Reshaping a nanobody against a DUF402 protein

The target is a DUF402 domain-containing protein from Actinomycetes, possibly a single domain of it: MTRWFRTYWDEEDIWFYFEVDADGWVNRQVELRGPDGIPIVAASLTEWQQAQAAGRLSQYEATYGLTAESPVQEWDGYEPHALTAAEFEDVWNRARRHLRSNH

The starting binder is this nanobody: QVQLQESGGGLVQAGGSLRLSCAKSGRDSIIREMGWFRQAPGKEREFVAAITLFGGPTNYADSVKGRFTILRDKGMNTAYLQMNSLEPEDTAVYYCAASRRLFALDGSYDFWGQGTQVTVSS

Modelled complex:
Amino acid sequence: MTRWFRTYWDEEDIWFYFEVDADGWVNRQVELRGPDGIPIVAASLTEWQQAQAAGRLSQYEATYGLTAESPVQEWDGYEPHALTAAEFEDVWNRARRHLRSNH
Amino acid sequence: QVQLQESGGGLVQAGGSLRLSCAKSGRDSIIREMGWFRQAPGKEREFVAAITLFGGPTNYADSVKGRFTILRDKGMNTAYLQMNSLEPEDTAVYYCAASRRLFALDGSYDFWGQGTQVTVSS
């Protein structure tokens, strides 16, 4: 079952938002920095794989960043806060618009 | 630009301990993983250990498991390598490396330090 959560890194003032599949892999990731929540990452594993296959990986990563590259069950040391799919989708869409415009 | 500076290397007797430090300066890029590599004379650079932002499983080379421990501060501004039960085979230049990726795959480290010498005498 797909699930969504966010977690906070207070030293750098970054909120991480994750969409995670049933096997624990991150499908989409958003990172918002600072009090204004400025997007710095809004990346999809599927898009990353497509960009790699098309030879455009460097451009993709420069624009949208990367997803975490291990299953979340291997993580610790963080405080997850559950989200609904709609909450995640709203954050994703806003972050994608921002990064496309400011790329 | 992110810059990495290692310290804490030196000469130590076999069975001894050293603690290496790697200080990050510059804030152009957000670092989500730090690691240690080493290179002995005449050999290829090899992976030693890595640590990520969310704590997750730390990766260690088989040759150092149980003897070395990688640590970091919460801001990922400093990484440490605690080296215990040192052996002459641990003699090498130790390099700090840093990645913008969360749990970087296969040598995707973006920034590298200049290295610090560790010499283990018998």

The site combines aromatic side chains (Trp9, Phe16 and Phe18 on strands, Trp75 and Tyr78 in a loop) with acidic ones, including Glu31, Glu69 and Asp76. The nanobody meets it mainly through its binding loops, CDR1, CDR2 and CDR3. Numbering runs sequentially along each chain and follows no antibody scheme.

Every structure and verdict here is a computational prediction, with no laboratory measurement behind it. Each variant is built on and compared with the best design so far, called the parent.

Is threonine in place of Gly55 an upgrade or a downgrade for binding? Neither; the prediction is a sideways move. This CDR2 position goes from grazing the target's Asp76 to sharing a backbone hydrogen bond with it, while the binder's Arg101 loses its salt bridge to target Glu61. The parent stays.

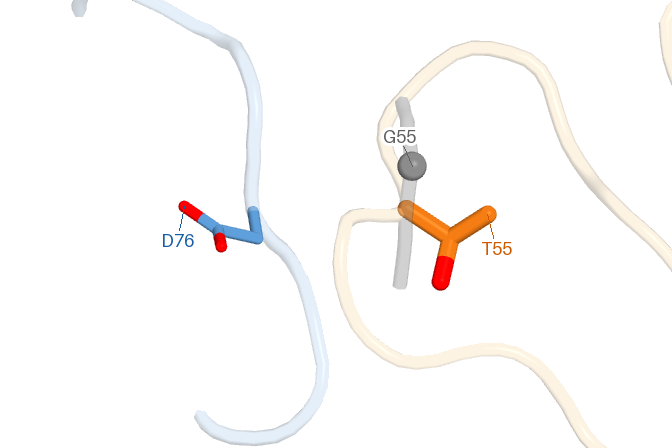
Threonine in place of Gly55 beside target Asp76, with the old residue gray, the new one orange and the target blue. The close-ups each come from a single predicted structure, whose polar contacts are dashed; the description keeps to bonds found in a majority of the models.

What happens to the bound state with leucine in place of Arg27 and threonine in place of Gly55? It is predicted to be greatly stabilized. In CDR1, Arg27 forms a salt bridge with the target's Glu12 but sits near its positively charged Arg33; leucine makes no lasting contact. Thr55 now hydrogen bonds to the target's Asp76 backbone and rests against Gly77 and Tyr78. Since threonine alone ties, relief of charge repulsion plausibly matters, perhaps in concert with Thr55. Both swaps enter the parent.

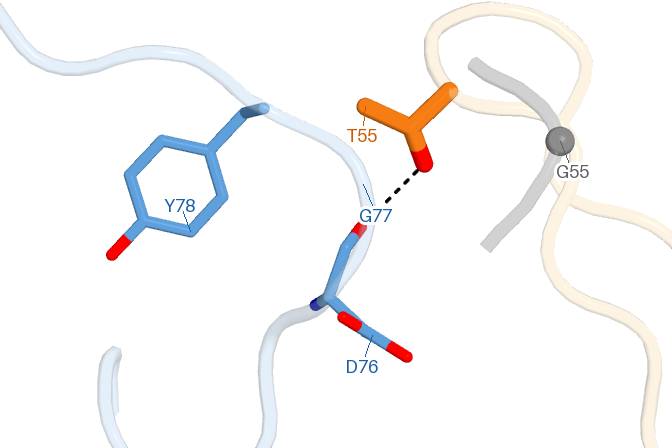
Threonine in place of Gly55 near target Asp76, Gly77 and Tyr78, with the old binder overlaid on the new pose.

Is serine in place of Pro57 better, worse or a tie? Better, by prediction. Proline at this CDR2 position only leans on the target's Asp76, whereas serine hydrogen bonds to both its side chain and its backbone, a likely better match for an acid. In CDR3, Leu105 and Ser108 also gain hydrogen bonds to target Glu69. Ser57 is carried forward.

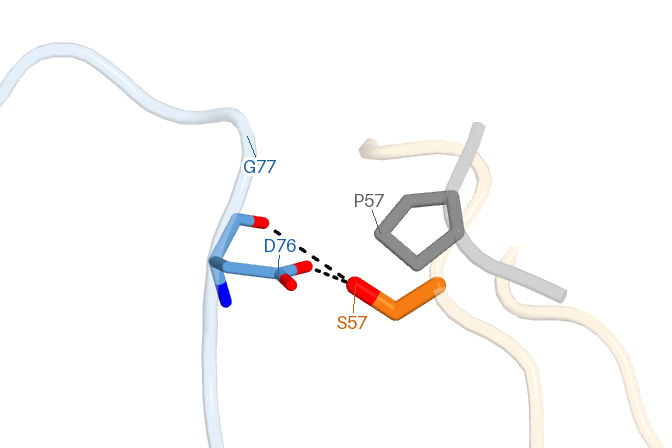
Serine in place of Pro57 beside target Asp76 and Gly77.

Does methionine in place of Phe103 reduce binding? No, predicted binding holds. The flexible, greasy side chain preserves this CDR3 position's contact with target Trp75 and reaches Ala68, while its backbone bonds to target Ser70. Other contacts come and go, including the loss of the recent hydrogen bonds to target Glu69. The parent keeps phenylalanine.

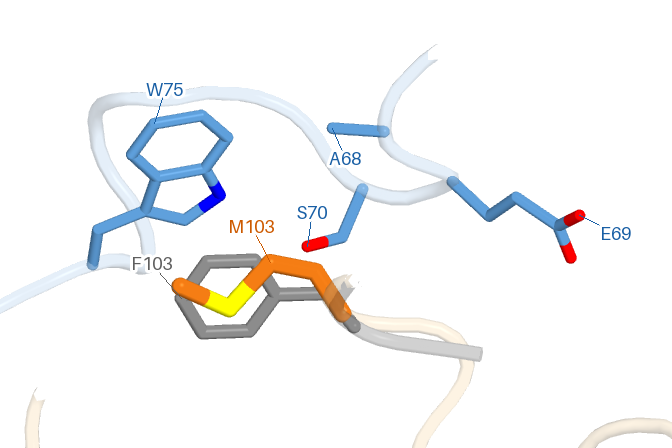
Methionine in place of Phe103 among target Ala68, Glu69, Ser70 and Trp75.

Do arginine in place of Leu102 and alanine in place of Ser108 make an upgrade or a downgrade? A predicted downgrade. Leu102, in CDR3, nestles against the target's Phe16, Phe18 and Ala68 and pairs backbones with Glu69. Arginine retains only Ala68, and alanine gives up serine's hydrogen bond to Glu69. A charge probably suits this hydrophobic patch poorly, though the swaps are not tested separately.

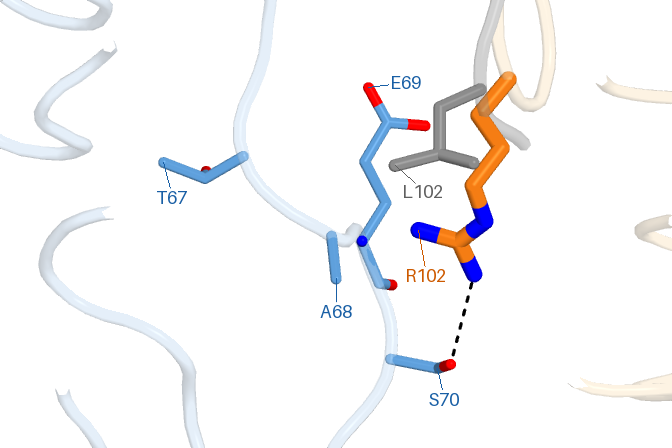
Arginine in place of Leu102 near target Thr67 through Ser70, with the old binder overlaid on the new pose.

How does tyrosine in place of Phe54 affect the bound state? It is strongly destabilized in the prediction. Either ring at this CDR2 position touches the target's Thr7, Trp9, Phe16 and Tyr78, and the only loss is between binder Thr55 and target Asp76. The contacts do not explain so large a drop. Burying the added hydroxyl without a partner is one possible cost.

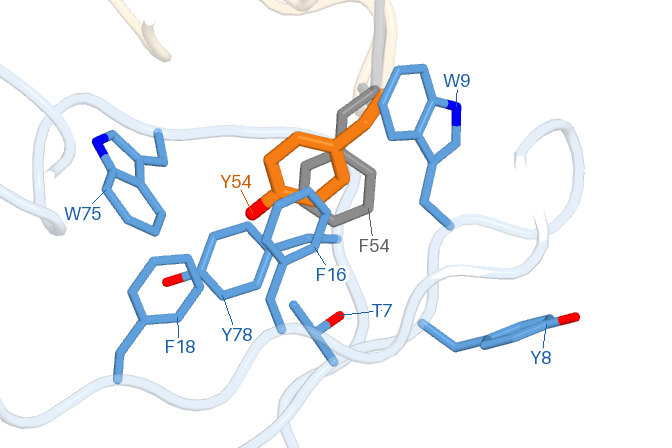
Tyrosine in place of Phe54 among target residues including Thr7, Trp9, Phe16 and Tyr78.

Better, worse or a tie: phenylalanine in place of Ile31, with leucine in place of Phe54? Much worse, as computed. Position 31 in CDR1 only skims target Trp9 either way. Leucine keeps the target's Trp9 and Phe16 but misses Thr7 and Tyr78, and binder Leu105 and Ser108 lose their hydrogen bonds to target Glu69. Thinner packing at 54 or extra bulk at 31 could be responsible.

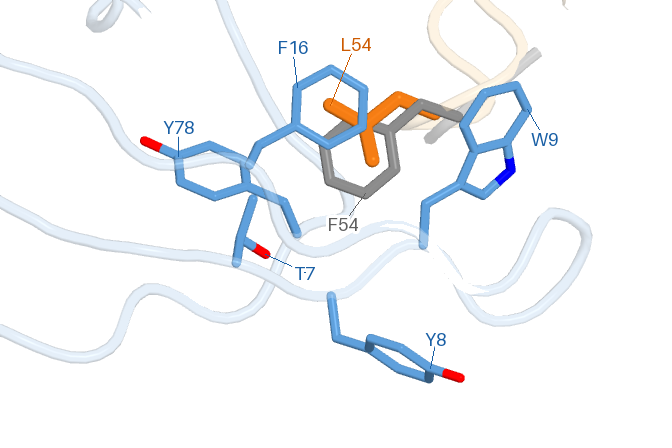
Leucine in place of Phe54 near target Thr7, Tyr8, Trp9, Phe16 and Tyr78.

Does asparagine in place of Leu105 weaken binding? No, it is expected to hold. This CDR3 residue keeps its backbone hydrogen bond to target Glu69 and trades side-chain packing for another hydrogen bond to it. The new bond may simply repay the cost of shedding water. The parent is unchanged.

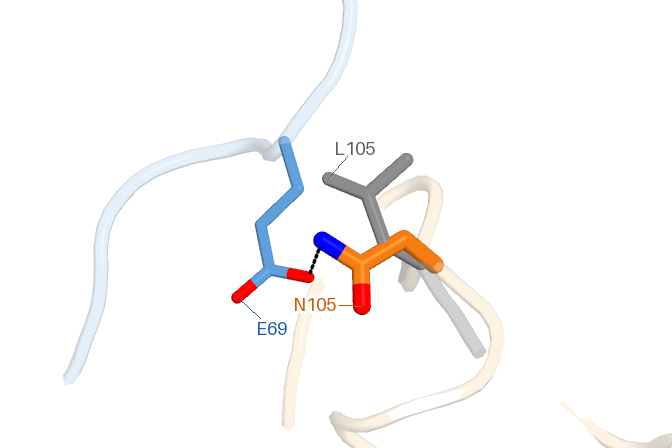
Asparagine in place of Leu105 beside target Glu69.

Is tryptophan in place of Ile30, with tyrosine in place of Arg32, an upgrade or a downgrade? A downgrade in modeled binding. In CDR1, Ile30 fits against the target's Trp9, Glu12, Ile14 and Arg33, while the bulkier tryptophan touches Ile40 instead. Tyrosine keeps target Trp9 and adds Phe16, but replaces arginine's salt bridge to Glu31 with a hydrogen bond. Either the displaced packing or the missing charge could account for the decline.

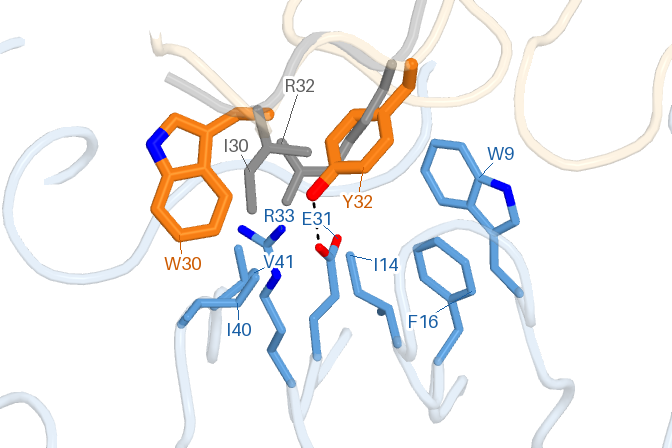
Tryptophan in place of Ile30 and tyrosine in place of Arg32, with target residues including Trp9, Phe16, Glu31 and Ile40.

What does valine in place of Phe103 do to the bound state? It destabilizes it, according to the prediction. Valine loses the target's Trp75 and merely brushes Glu69. The binder also loosens its hold on target Asp76 and Phe16. Unlike methionine, this short, branched side chain seems unable to reach the tryptophan.

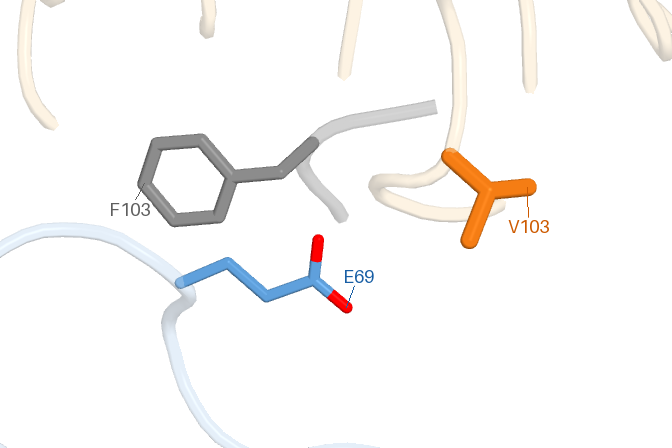
Valine in place of Phe103 near target Glu69, with the old binder overlaid on the new pose.

Are leucine in place of Arg101 and isoleucine in place of Leu102 better, worse or a tie? Predicted to be worse. Position 101 still touches the target's Leu66 and Glu69 but forfeits Trp48 and the salt bridges to Glu61 and Glu69. Isoleucine keeps leucine's hydrophobic partners and adds target Trp75, yet loses the backbone bond to Glu69. The added packing apparently cannot cover the polar losses.

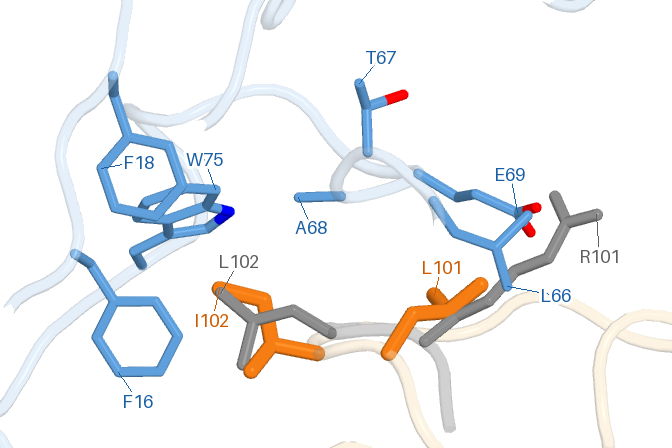
Leucine in place of Arg101 and isoleucine in place of Leu102, with target residues including Phe16, Phe18, Leu66, Glu69 and Trp75.

Does tyrosine in place of Ser108 reduce binding? No, computed binding is about level. Tyrosine finds no stable partner, and both Ser108's hydrogen bond to target Glu69 and the one from binder Leu105 disappear. Those bonds therefore look dispensable. The parent retains serine.

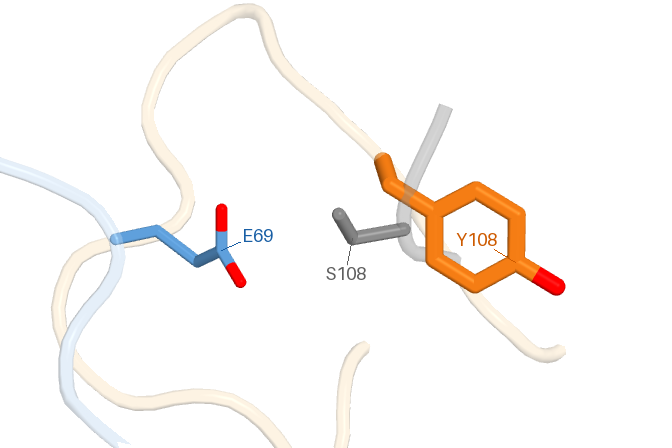
Tyrosine in place of Ser108 near target Glu69.

Upgrade or downgrade: valine in place of Ile30, plus histidine in place of Phe103? Neither, as modeled, so the parent stands. Valine lets go of the target's Arg33 but keeps Trp9, Glu12 and Ile14. Histidine lies against target Trp75 as phenylalanine does, suggesting that reaching this ring matters more than the exact side chain.

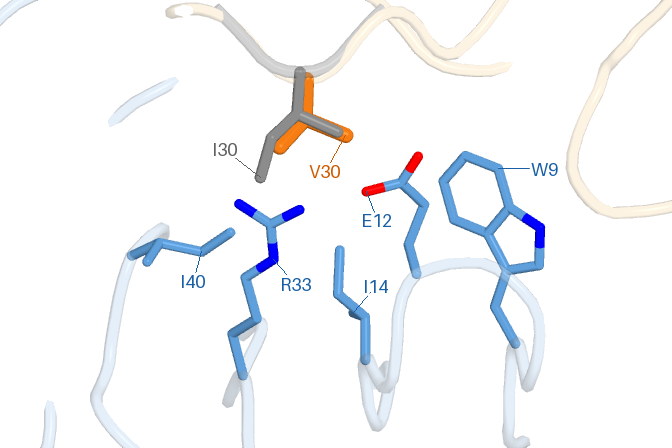
Valine in place of Ile30 among target Trp9, Glu12, Ile14, Arg33 and Ile40.

How does the bound state respond to asparagine in place of Arg101 and phenylalanine in place of Leu102? It is predicted to be destabilized. Asparagine keeps target Leu66 and hydrogen bonds to Glu69, but cannot form arginine's salt bridges. Phenylalanine holds the target's Phe16 and Ala68 while losing Phe18 and the backbone bond to Glu69. That bond vanishes in each variant that replaces Leu102, although always alongside a second swap.

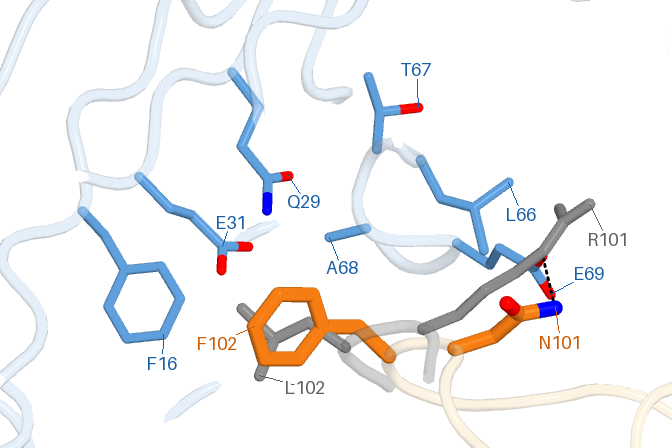
Asparagine in place of Arg101 and phenylalanine in place of Leu102, with target residues including Phe16, Leu66, Ala68 and Glu69.

Is lysine in place of Arg32, with proline in place of Phe54, better, worse or a tie? Better in the prediction, and both swaps join the parent. Lysine preserves the salt bridge to target Glu31 and shifts its packing from Trp9 to Phe16. Proline keeps the target's Trp9 and Phe16 but releases Thr7 and Tyr78. In CDR3, Phe103 gains backbone bonding to target Ser70, and Arg101 trades target Glu61 for the Thr67 backbone. Leucine at 54 has the same partners as proline in a much poorer variant, so those contacts cannot explain the gain. Proline may set the loop's shape, or lysine may supply the benefit.

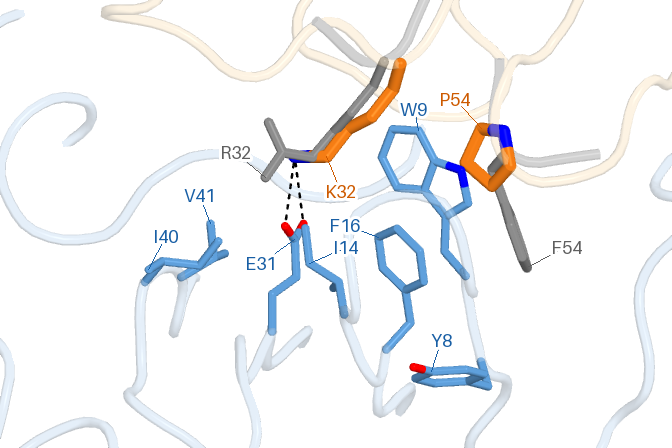
Lysine in place of Arg32 and proline in place of Phe54, with target residues including Trp9, Phe16 and Glu31.

Do asparagine in place of Thr52 and glycine in place of Asp110 reduce binding? Yes, predicted binding falls, and the parent stays. Neither position, in CDR2 and CDR3 respectively, makes lasting contact with the target before or after, and binder Leu102 even regains target Phe16. The contacts offer no explanation; a disturbance of loop shape is a guess.

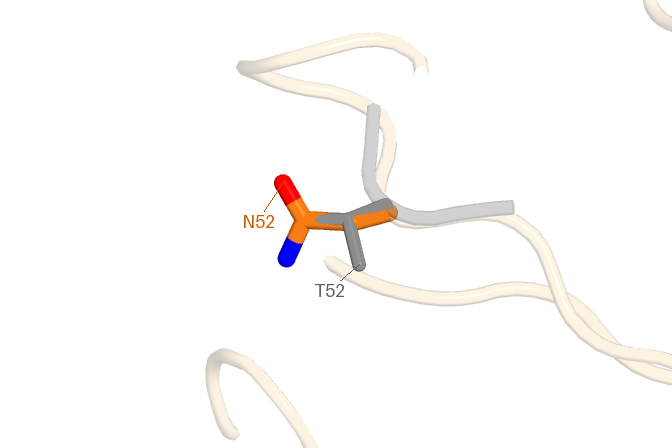
Asparagine in place of Thr52, with no target residue close enough to draw.

The best design overall carries Leu27, Lys32, Pro54, Thr55 and Ser57. It is predicted to bind far better than the start, and its interface is modeled with confidence.

Its sequence is: QVQLQESGGGLVQAGGSLRLSCAKSGLDSIIKEMGWFRQAPGKEREFVAAITLPTGSTNYADSVKGRFTILRDKGMNTAYLQMNSLEPEDTAVYYCAASRRLFALDGSYDFWGQGTQVTVSS

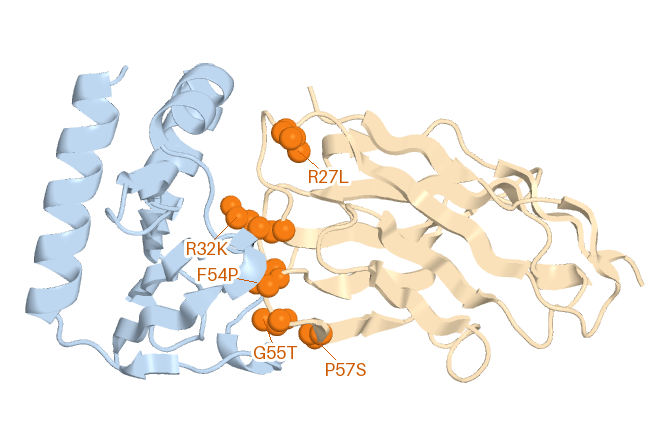
The whole final complex, with the target pale blue, the binder pale orange and side chains that differ from the start as orange spheres.

For this target, the predictions favor compact hydrophobic side chains on the aromatic strands and polar partners for the acids. In CDR1, that means isoleucine or valine at 30 against target Trp9 and Ile14, a positive charge at 32 for Glu31, and neutral leucine at 27. In CDR2, Leu53 and Pro54 (favored together with Lys32) cover target Trp9, Thr55 rests on target Gly77 and Tyr78, and Ser57 offers a hydrogen bond to target Asp76.

In CDR3, they favor Arg101 paired with target Glu69, Leu102 combining hydrophobic packing with a backbone bond to that same glutamate, and a side chain at 103 that reaches target Trp75, as phenylalanine, methionine and histidine do. Binder positions 105 and 108 look forgiving. The clearest things to avoid are tyrosine at 54 and valine at 103. Paired swaps also caution against arginine at 27, large aromatics at 30 to 32, replacing Arg101 or Leu102, and assuming that residues without target contacts are free to change.